The starting design is a 93-residue helical minibinder directed at a SnoaL-like domain-containing protein.

Target sequence: MTPKEILCQWVDAFNNADVETISELYDDNAINHQVANEPVIGKEAIKKMFEQDFSFPEMVCIVENIFEDGQWAILEWRAPLGLRGCGFFQIVNNKIIFQRGYWDKLSFLKQHNLPIE

Starting design: SGYRRMIDEELKRIARELSKALRELAPKLNEEERYVVEVYLEVFKQAYERGGTQLLTYKFAKRIKAWAESLKDKGSERVLELLDKFIEVVKRR

The predicted pose of the binder on its target:
Amino acid sequence: MTPKEILCQWVDAFNNADVETISELYDDNAINHQVANEPVIGKEAIKKMFEQDFSFPEMVCIVENIFEDGQWAILEWRAPLGLRGCGFFQIVNNKIIFQRGYWDKLSFLKQHNLPIE
Amino acid sequence: SGYRRMIDEELKRIARELSKALRELAPKLNEEERYVVEVYLEVFKQAYERGGTQLLTYKFAKRIKAWAESLKDKGSERVLELLDKFIEVVKRR
Repeated sequence: MTPKEILCQWVDAFNNADVETISELYDDNAINHQVANEPVIGKEAIKKMFEQDFSFPEMVCIVENIFEDGQWAILEWRAPLGLRGCGFFQIVNNKIIFQRGYWDKLSFLKQHNLPIE
Repeated sequence: SGYRRMIDEELKRIARELSKALRELAPKLNEEERYVVEVYLEVFKQAYERGGTQLLTYKFAKRIKAWAESLKDKGSERVLELLDKFIEVVKRR
């Protein structure tokens, strides 16, 4: 499967809040690093992260663009209420071995009328 | 296929009705509940305006239904009625 095909499966599992399916897309030693947070290391820790995340209604991934280069798939996404971001997914042997995510915390704070401090 | 397209068009139609019902419910809701309405309205909008019916899954519908069941005392029955129809259509996809 291509990296783009794996990312499409990831998006579908995410939007189904399907913890079992999405976690199986990760290598046992995968790293998911949302840069605003500490890295989440290992498939089991990543699975627990999704168990918690899918309790929130805004955890819906609206795809803006998907790009592919070598082992990498790149997702430009937005959330329903306007938060935007991108994710870099490195795919080896049909598994995500590394994921790095960027999203704008300032836009989140402004959307929720929260102080920057 | 023509069957899949027919299913997608039916889902879009129900999503429009659900959006209307949710907007009619929203004035009776508290701030936290209205936040959830805004999320669902945007997801439905993606489906009927931008062809994003893949966002309209069985689990998504069940999640909204559970939320709407908690709001029967505020008049969520039309929303629940539409969700039952929606779930039946999604199951055929």

All structures and binding outcomes described here are computer predictions, not measurements.

The binder's second helix lies across the target's loop residues P57, E58, V60, P80 and L81, meeting them with Y35, V39, E42 and V43. Binder E42 also forms a salt bridge with R78 on a target strand. Further along the helix, Q46 rests on target I62 and hydrogen-bonds to the same arginine, and R50 places a positive charge nearby. In the binder's following loop, L55 touches target N15 and T57 hydrogen-bonds to target N16. From the third helix, K59 leans on target N16, while R63 hydrogen-bonds to the target backbone at F54 and F56.

Each trial makes one swap in the parent sequence, meaning the best binder design up to that point.

## Trial 1: R63W

R63W places tryptophan in the third helix, where arginine hydrogen-bonds to the backbone of target F54 and F56. The swap is predicted to impair binding and is dropped. The variant cannot be placed reliably on the target, so its contacts are unknown. A rigid indole probably cannot reproduce the way arginine reaches backbone carbonyls.

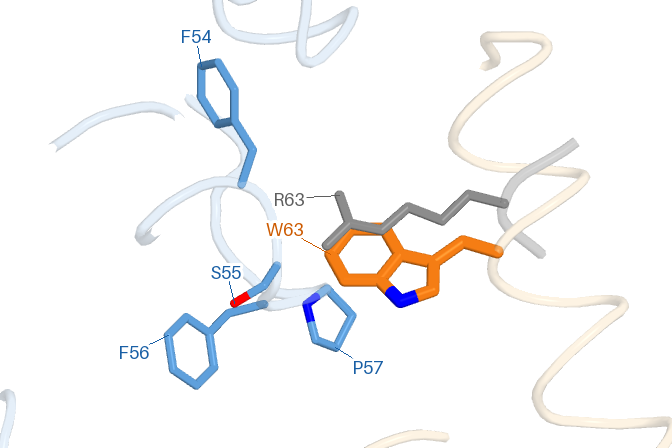
R63W near target F54, S55, F56 and P57, with the old side chain in gray, the new one in orange and target residues in blue. Only one of the repeated predictions is pictured each time, with dashes for its possible hydrogen bonds; the discussion ignores those that don't recur across predictions.

## Trial 2: V39I

Binder V39, in the second helix, sits among target P57, E58, P80 and L81, and V39I lengthens it by one carbon. Predicted binding is essentially unchanged, so valine stays. Isoleucine touches the same residues, although binder Y35 loses its packing against target E58. The site appears to accept a slightly larger branched side chain without rewarding it.

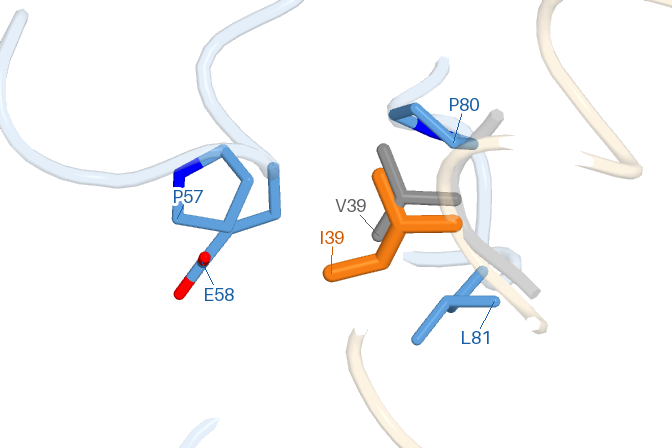
V39I among target P57, E58, P80 and L81.

## Trial 3: V43F

One helical turn along, V43F substitutes an aromatic ring for the valine resting on target V60 and P80. This variant is predicted to bind more weakly, and V43 is retained. No dependable bound structure emerges, but phenylalanine may be too bulky for a spot where the helix lies close to the target.

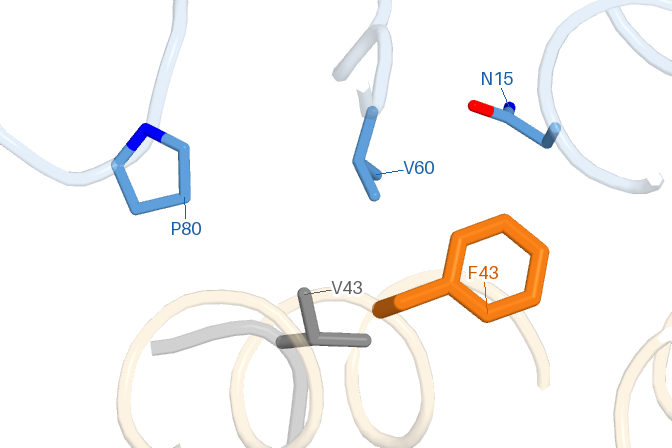
V43F with target N15, V60 and P80.

## Trial 4: V39M

V39M puts a long, unbranched side chain in place of the valine that contacts target P57, E58, P80 and L81. The swap is predicted to diminish binding and is set aside. Its bound arrangement is uncertain. Since isoleucine is tolerated, the site plausibly prefers a compact, beta-branched shape, with hydrophobicity alone being insufficient.

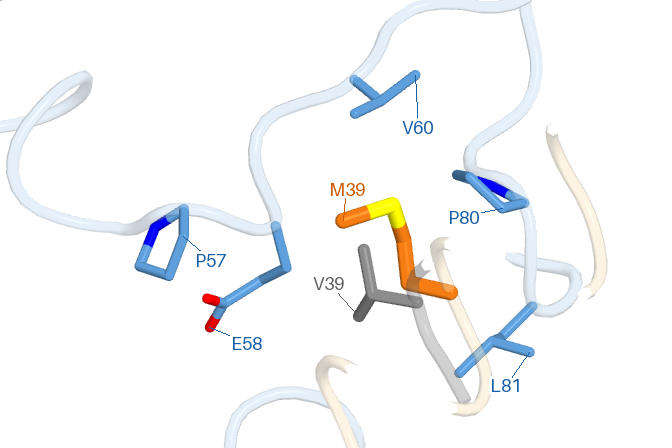
V39M with target P57, E58, V60, P80 and L81.

## Trial 5: T57L

In the binder's loop, T57 both touches and hydrogen-bonds to target N16, and T57L replaces it with leucine. The variant is predicted to bind far more weakly, so threonine remains. Modelling yields no trustworthy placement. Leucine lacks a hydroxyl and brings extra nonpolar bulk to a polar patch, and either could account for the loss.

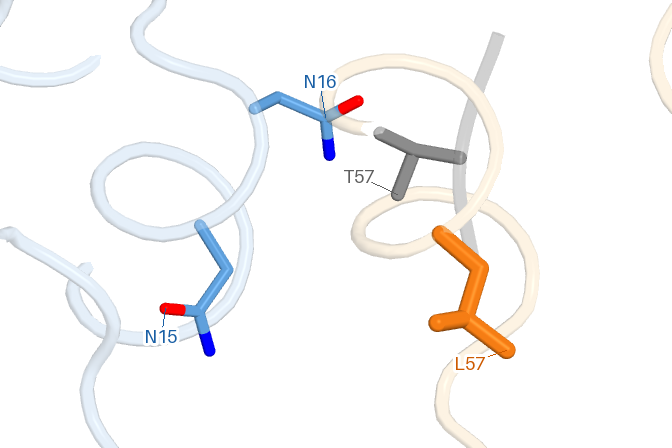
T57L beside target N15 and N16, with the variant laid onto the parent's pose.

## Trial 6: V36H

V36H introduces histidine in the second helix, where valine only grazes target P57. It is predicted to improve binding, and H36 joins the parent sequence. The histidine settles against P57, and neighbouring binder Y35 now contacts that proline too. Flat aromatic rings often pair well with proline, so fuller coverage of P57 is a likely explanation.

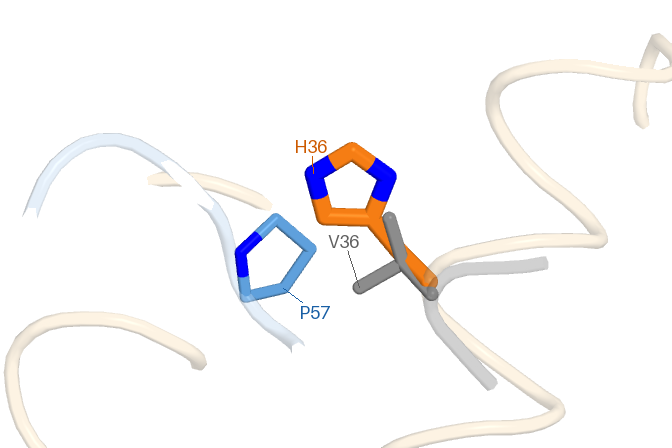
V36H next to target P57.

## Trial 7: Y35R

Binder Y35 now lies against target P57, E58 and L81 and hydrogen-bonds to E58. Exchanging it for arginine leaves predicted binding about level, and tyrosine is kept. R35 retains only the L81 contact, with no salt bridge to E58. Elsewhere, binder L55 gains contact with target N15 and V60, and binder T57 regains a hydrogen bond to target N16 that the parent's model lacks. These gains may offset the local losses.

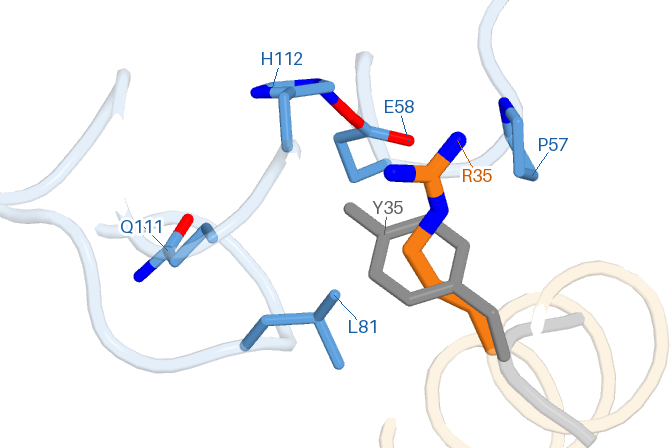
Y35R with target P57, E58, L81, Q111 and H112.

## Trial 8: Q46E

Q46E adds a negative charge to the second helix, where glutamine touches target I62 and hydrogen-bonds to target R78. The variant is predicted to bind more tightly and becomes the parent sequence. Glutamate preserves the I62 contact and forms a salt bridge with R78, while the hydrogen bond from binder T57 to target N16 reappears. Because the side chain's shape hardly changes, charge pairing is the probable source of the gain.

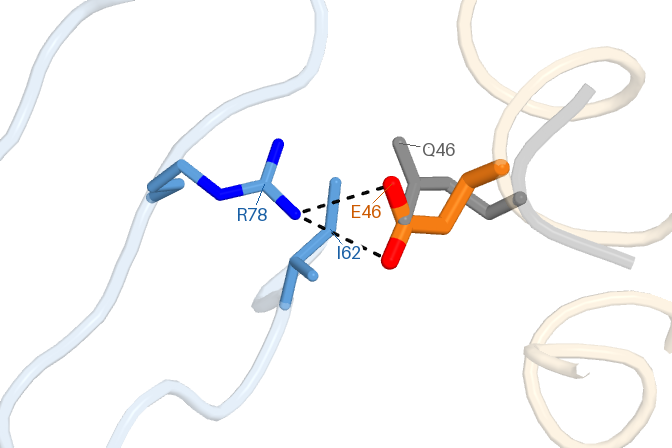
Q46E beside target I62 and R78.

## Trial 9: Y35Q

Y35Q replaces the tyrosine that contacts target P57, E58 and L81 and hydrogen-bonds to E58. The swap is predicted to impair binding and is not carried forward. Glutamine reaches only L81. Binder V43 also loses target P80, although binder E42 picks up a salt bridge with target R78. Arginine gives up the same local contacts without a penalty, so losing the ring is not a full explanation. Its greater length, or the different shifts elsewhere, may matter.

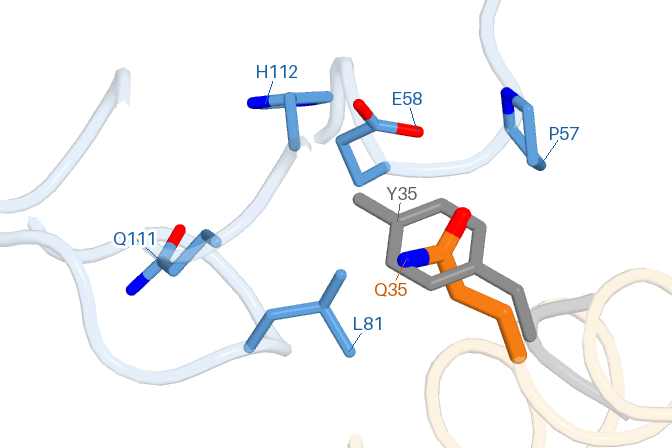
Y35Q with target P57, E58, L81, Q111 and H112.

## Trial 10: E46R

E46R reverses the charge of the glutamate that rests on target I62 and pairs with target R78. It is predicted to diminish binding sharply, and E46 stays. Arginine still touches I62, and binder L55 gains contact with target V60, but the salt bridge gives way to closely spaced positive charges. Repulsion from R78 probably compounds the lost attraction.

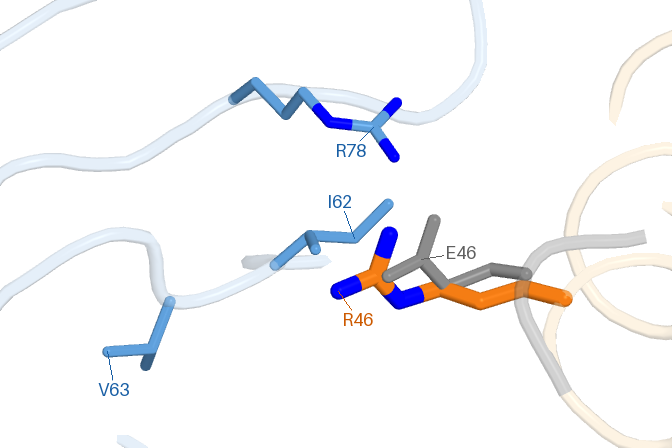
E46R near target I62, V63 and R78.

## Trial 11: K59G

Early in the third helix, K59G removes the lysine side chain that leans on target N16. The swap is predicted to boost binding, and G59 enters the parent sequence. Glycine hydrogen-bonds to N16 through its own backbone. Binder T57 trades its hydrogen bond with N16 for one to the backbone of target N15, against which it also packs, and binder F60 meets target V60. Removing the side chain seems to let this part of the binder settle closer.

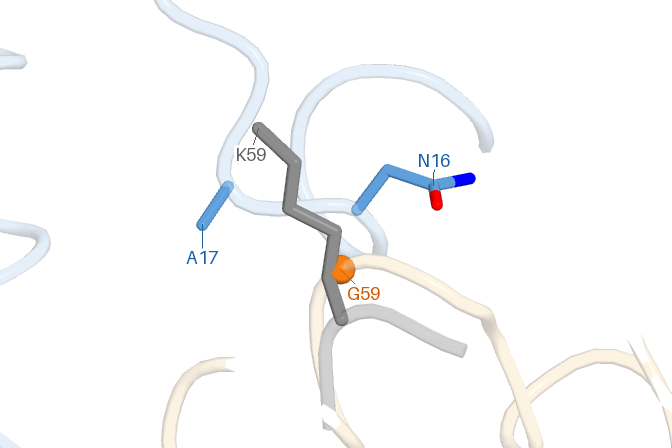
K59G beside target N16 and A17.

## Trial 12: F86L

F86L alters the fourth helix, at a phenylalanine with no consistent contact with the target. The variant is predicted to bind more tightly, so L86 is carried forward. Leucine makes no lasting contact either, and the interface does not explain the result. An indirect effect on the packing of the binder's own helices is possible.

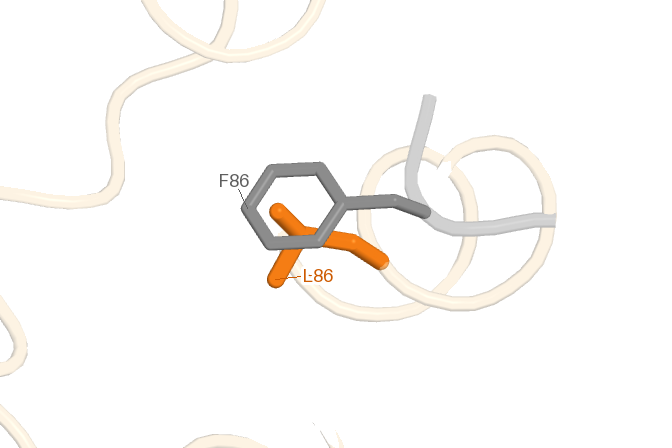
F86L, with no target residue close enough to be drawn.

## Trial 13: G59Y

G59Y installs a large ring at the glycine whose backbone hydrogen-bonds to target N16. This is predicted to impair binding, and the parent sequence stands. Tyrosine lies against target N16 and A17, and binder R63 gains a hydrogen bond to the backbone of target S55. However, the glycine's hydrogen bond disappears, as does the packing of binder T57, F60 and R63 on target N15, V60 and A17, respectively. The ring likely props the surfaces apart.

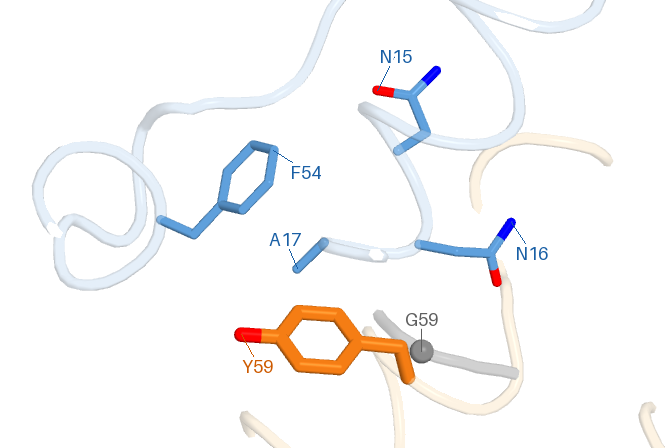
G59Y with target N15, N16, A17 and F54.

## Trial 14: R63V

Binder R63 now touches target A17 as well as bonding to the backbone of target F54 and F56. With valine in its place, the design is predicted to bind more weakly, so arginine is retained. V63 merely brushes A17 and cannot form side-chain hydrogen bonds. Together with R63W, this suggests that the position needs a long, flexible hydrogen-bond donor.

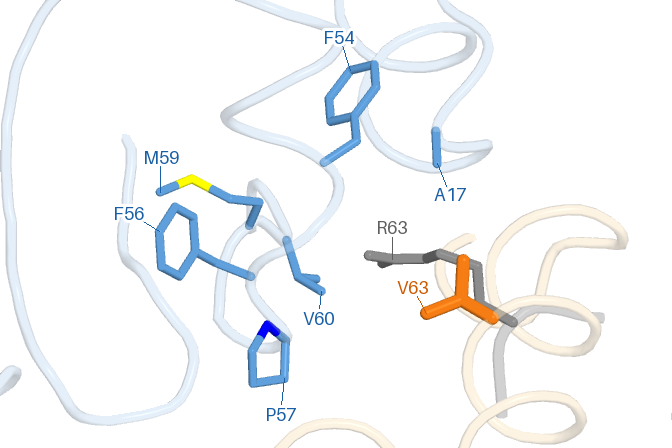
R63V with target A17, F54, F56, P57, M59 and V60.

## Trial 15: Y58S

Y58S shrinks a third-helix tyrosine that makes only glancing contact with target N16. The swap is predicted to have little effect on binding and is not adopted. Serine is just as marginally in touch with N16, which suggests that the ring contributes little to the interface.

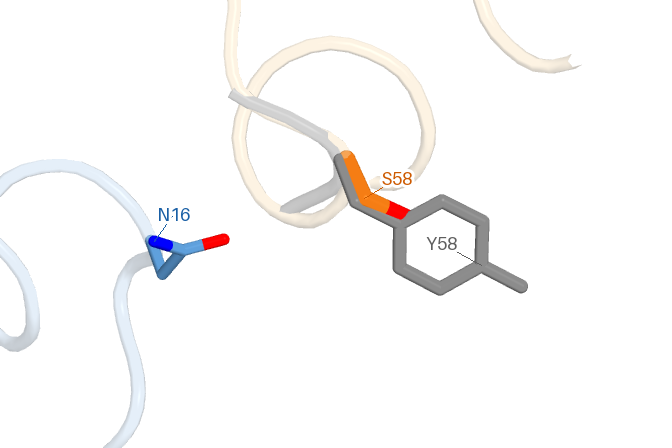
Y58S near target N16.

## Trial 16: H36M

H36M exchanges the histidine lying on target P57 for methionine. The variant is predicted to bind much more weakly, and H36 remains. Methionine still touches P57, but binder Y35 no longer does. As valine also fares worse than histidine, a flat, partly polar ring may suit this site better than an aliphatic chain. The contacts alone do not account for the size of the drop.

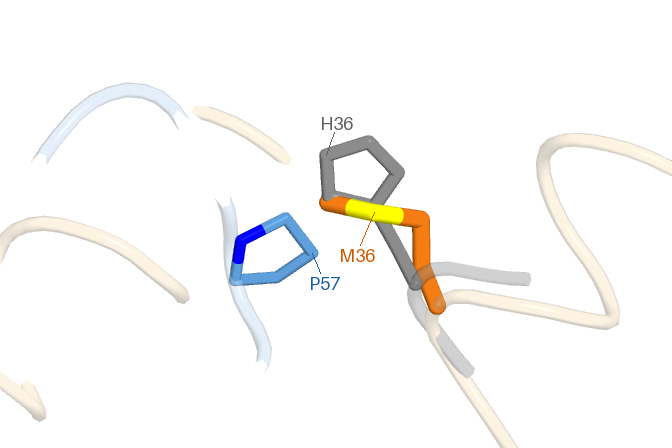
H36M next to target P57.

## Trial 17: R50Q

R50Q neutralizes the second-helix arginine that sits near the similarly charged target R78. Predicted binding stays much the same, and the parent sequence keeps R50. Glutamine removes the unfavorable pairing but forms no persistent contact of its own. The repulsion may be weak to begin with, perhaps because water screens it.

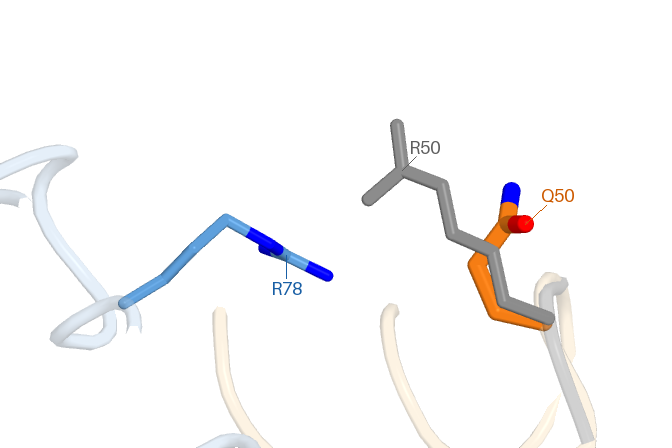
R50Q near target R78.

## Trial 18: G59S

G59S adds a small polar side chain where the binder's backbone hydrogen-bonds to target N16. The swap is predicted to diminish binding, so glycine stays. Serine touches N16 and hydrogen-bonds to its backbone, while binder R63 loses contact with target A17. With lysine, tyrosine and serine all falling behind glycine, even a small side chain appears to disturb the close fit.

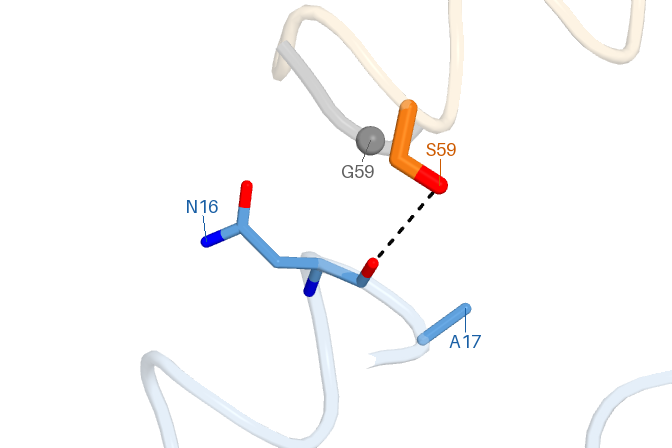
G59S beside target N16 and A17.

## Trial 19: E46Y

E46Y puts a neutral aromatic residue in place of the glutamate that contacts target I62 and forms a salt bridge with target R78. It is predicted to impair binding and is discarded. Tyrosine keeps the I62 contact but loses the bridge. Binder L55 gains target V60, and binder R50 is no longer close to R78, yet these changes do not compensate. The series points to charge as the deciding property: glutamate does best, neutral residues do worse, and arginine carries a large penalty.

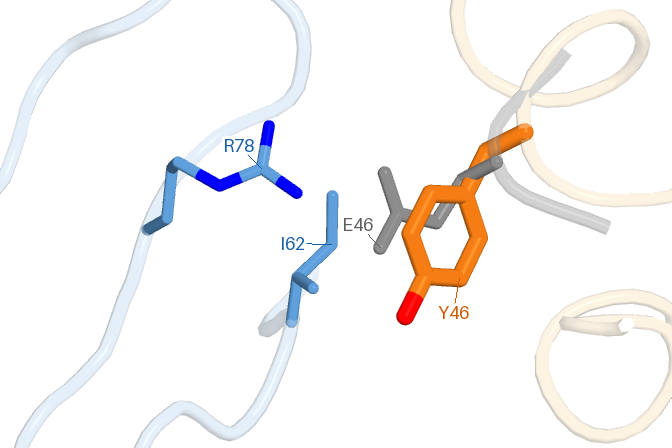
E46Y beside target I62 and R78.

## The best design and what the predictions favor

The best design carries V36H, Q46E, K59G and F86L, and is predicted to bind far more tightly than the starting design, with a confidently modelled interface.

Final sequence: SGYRRMIDEELKRIARELSKALRELAPKLNEEERYHVEVYLEVFKEAYERGGTQLLTYGFAKRIKAWAESLKDKGSERVLELLDKLIEVVKRR

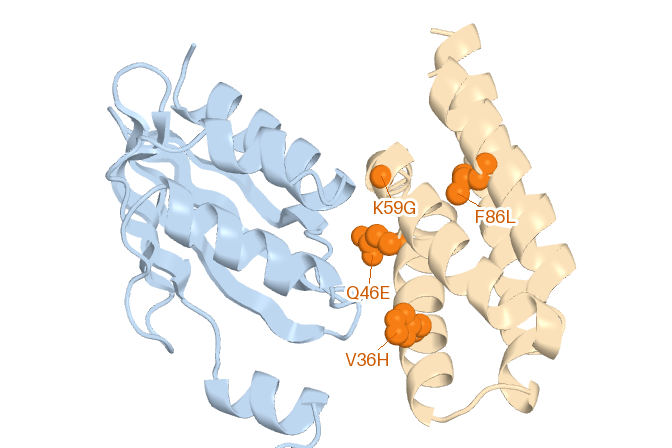
The whole final complex, with the target in pale blue, the binder in pale orange and the side chains that differ from the start as orange spheres.

Along the binder's second helix, the predictions favor close packing around target P57 and P80: histidine at 36, valine or isoleucine at 39, and a compact valine at 43. Methionine at 36 or 39 and phenylalanine at 43 are best avoided. Position 35 accepts tyrosine or arginine, while glutamine does less well. At 46, a negative charge facing target R78 is preferred, and a positive one is strongly disfavored.

Near target N15 and N16, the predictions favor threonine at binder position 57, where leucine is very costly, and glycine at 59, where each side chain tried does worse. At binder position 63, arginine reaches the target backbone at F54 and F56, and neither tryptophan nor valine substitutes for it. Binder positions 50 and 58 tolerate the swaps tried, and leucine is preferred to phenylalanine at 86 for reasons the contacts do not reveal.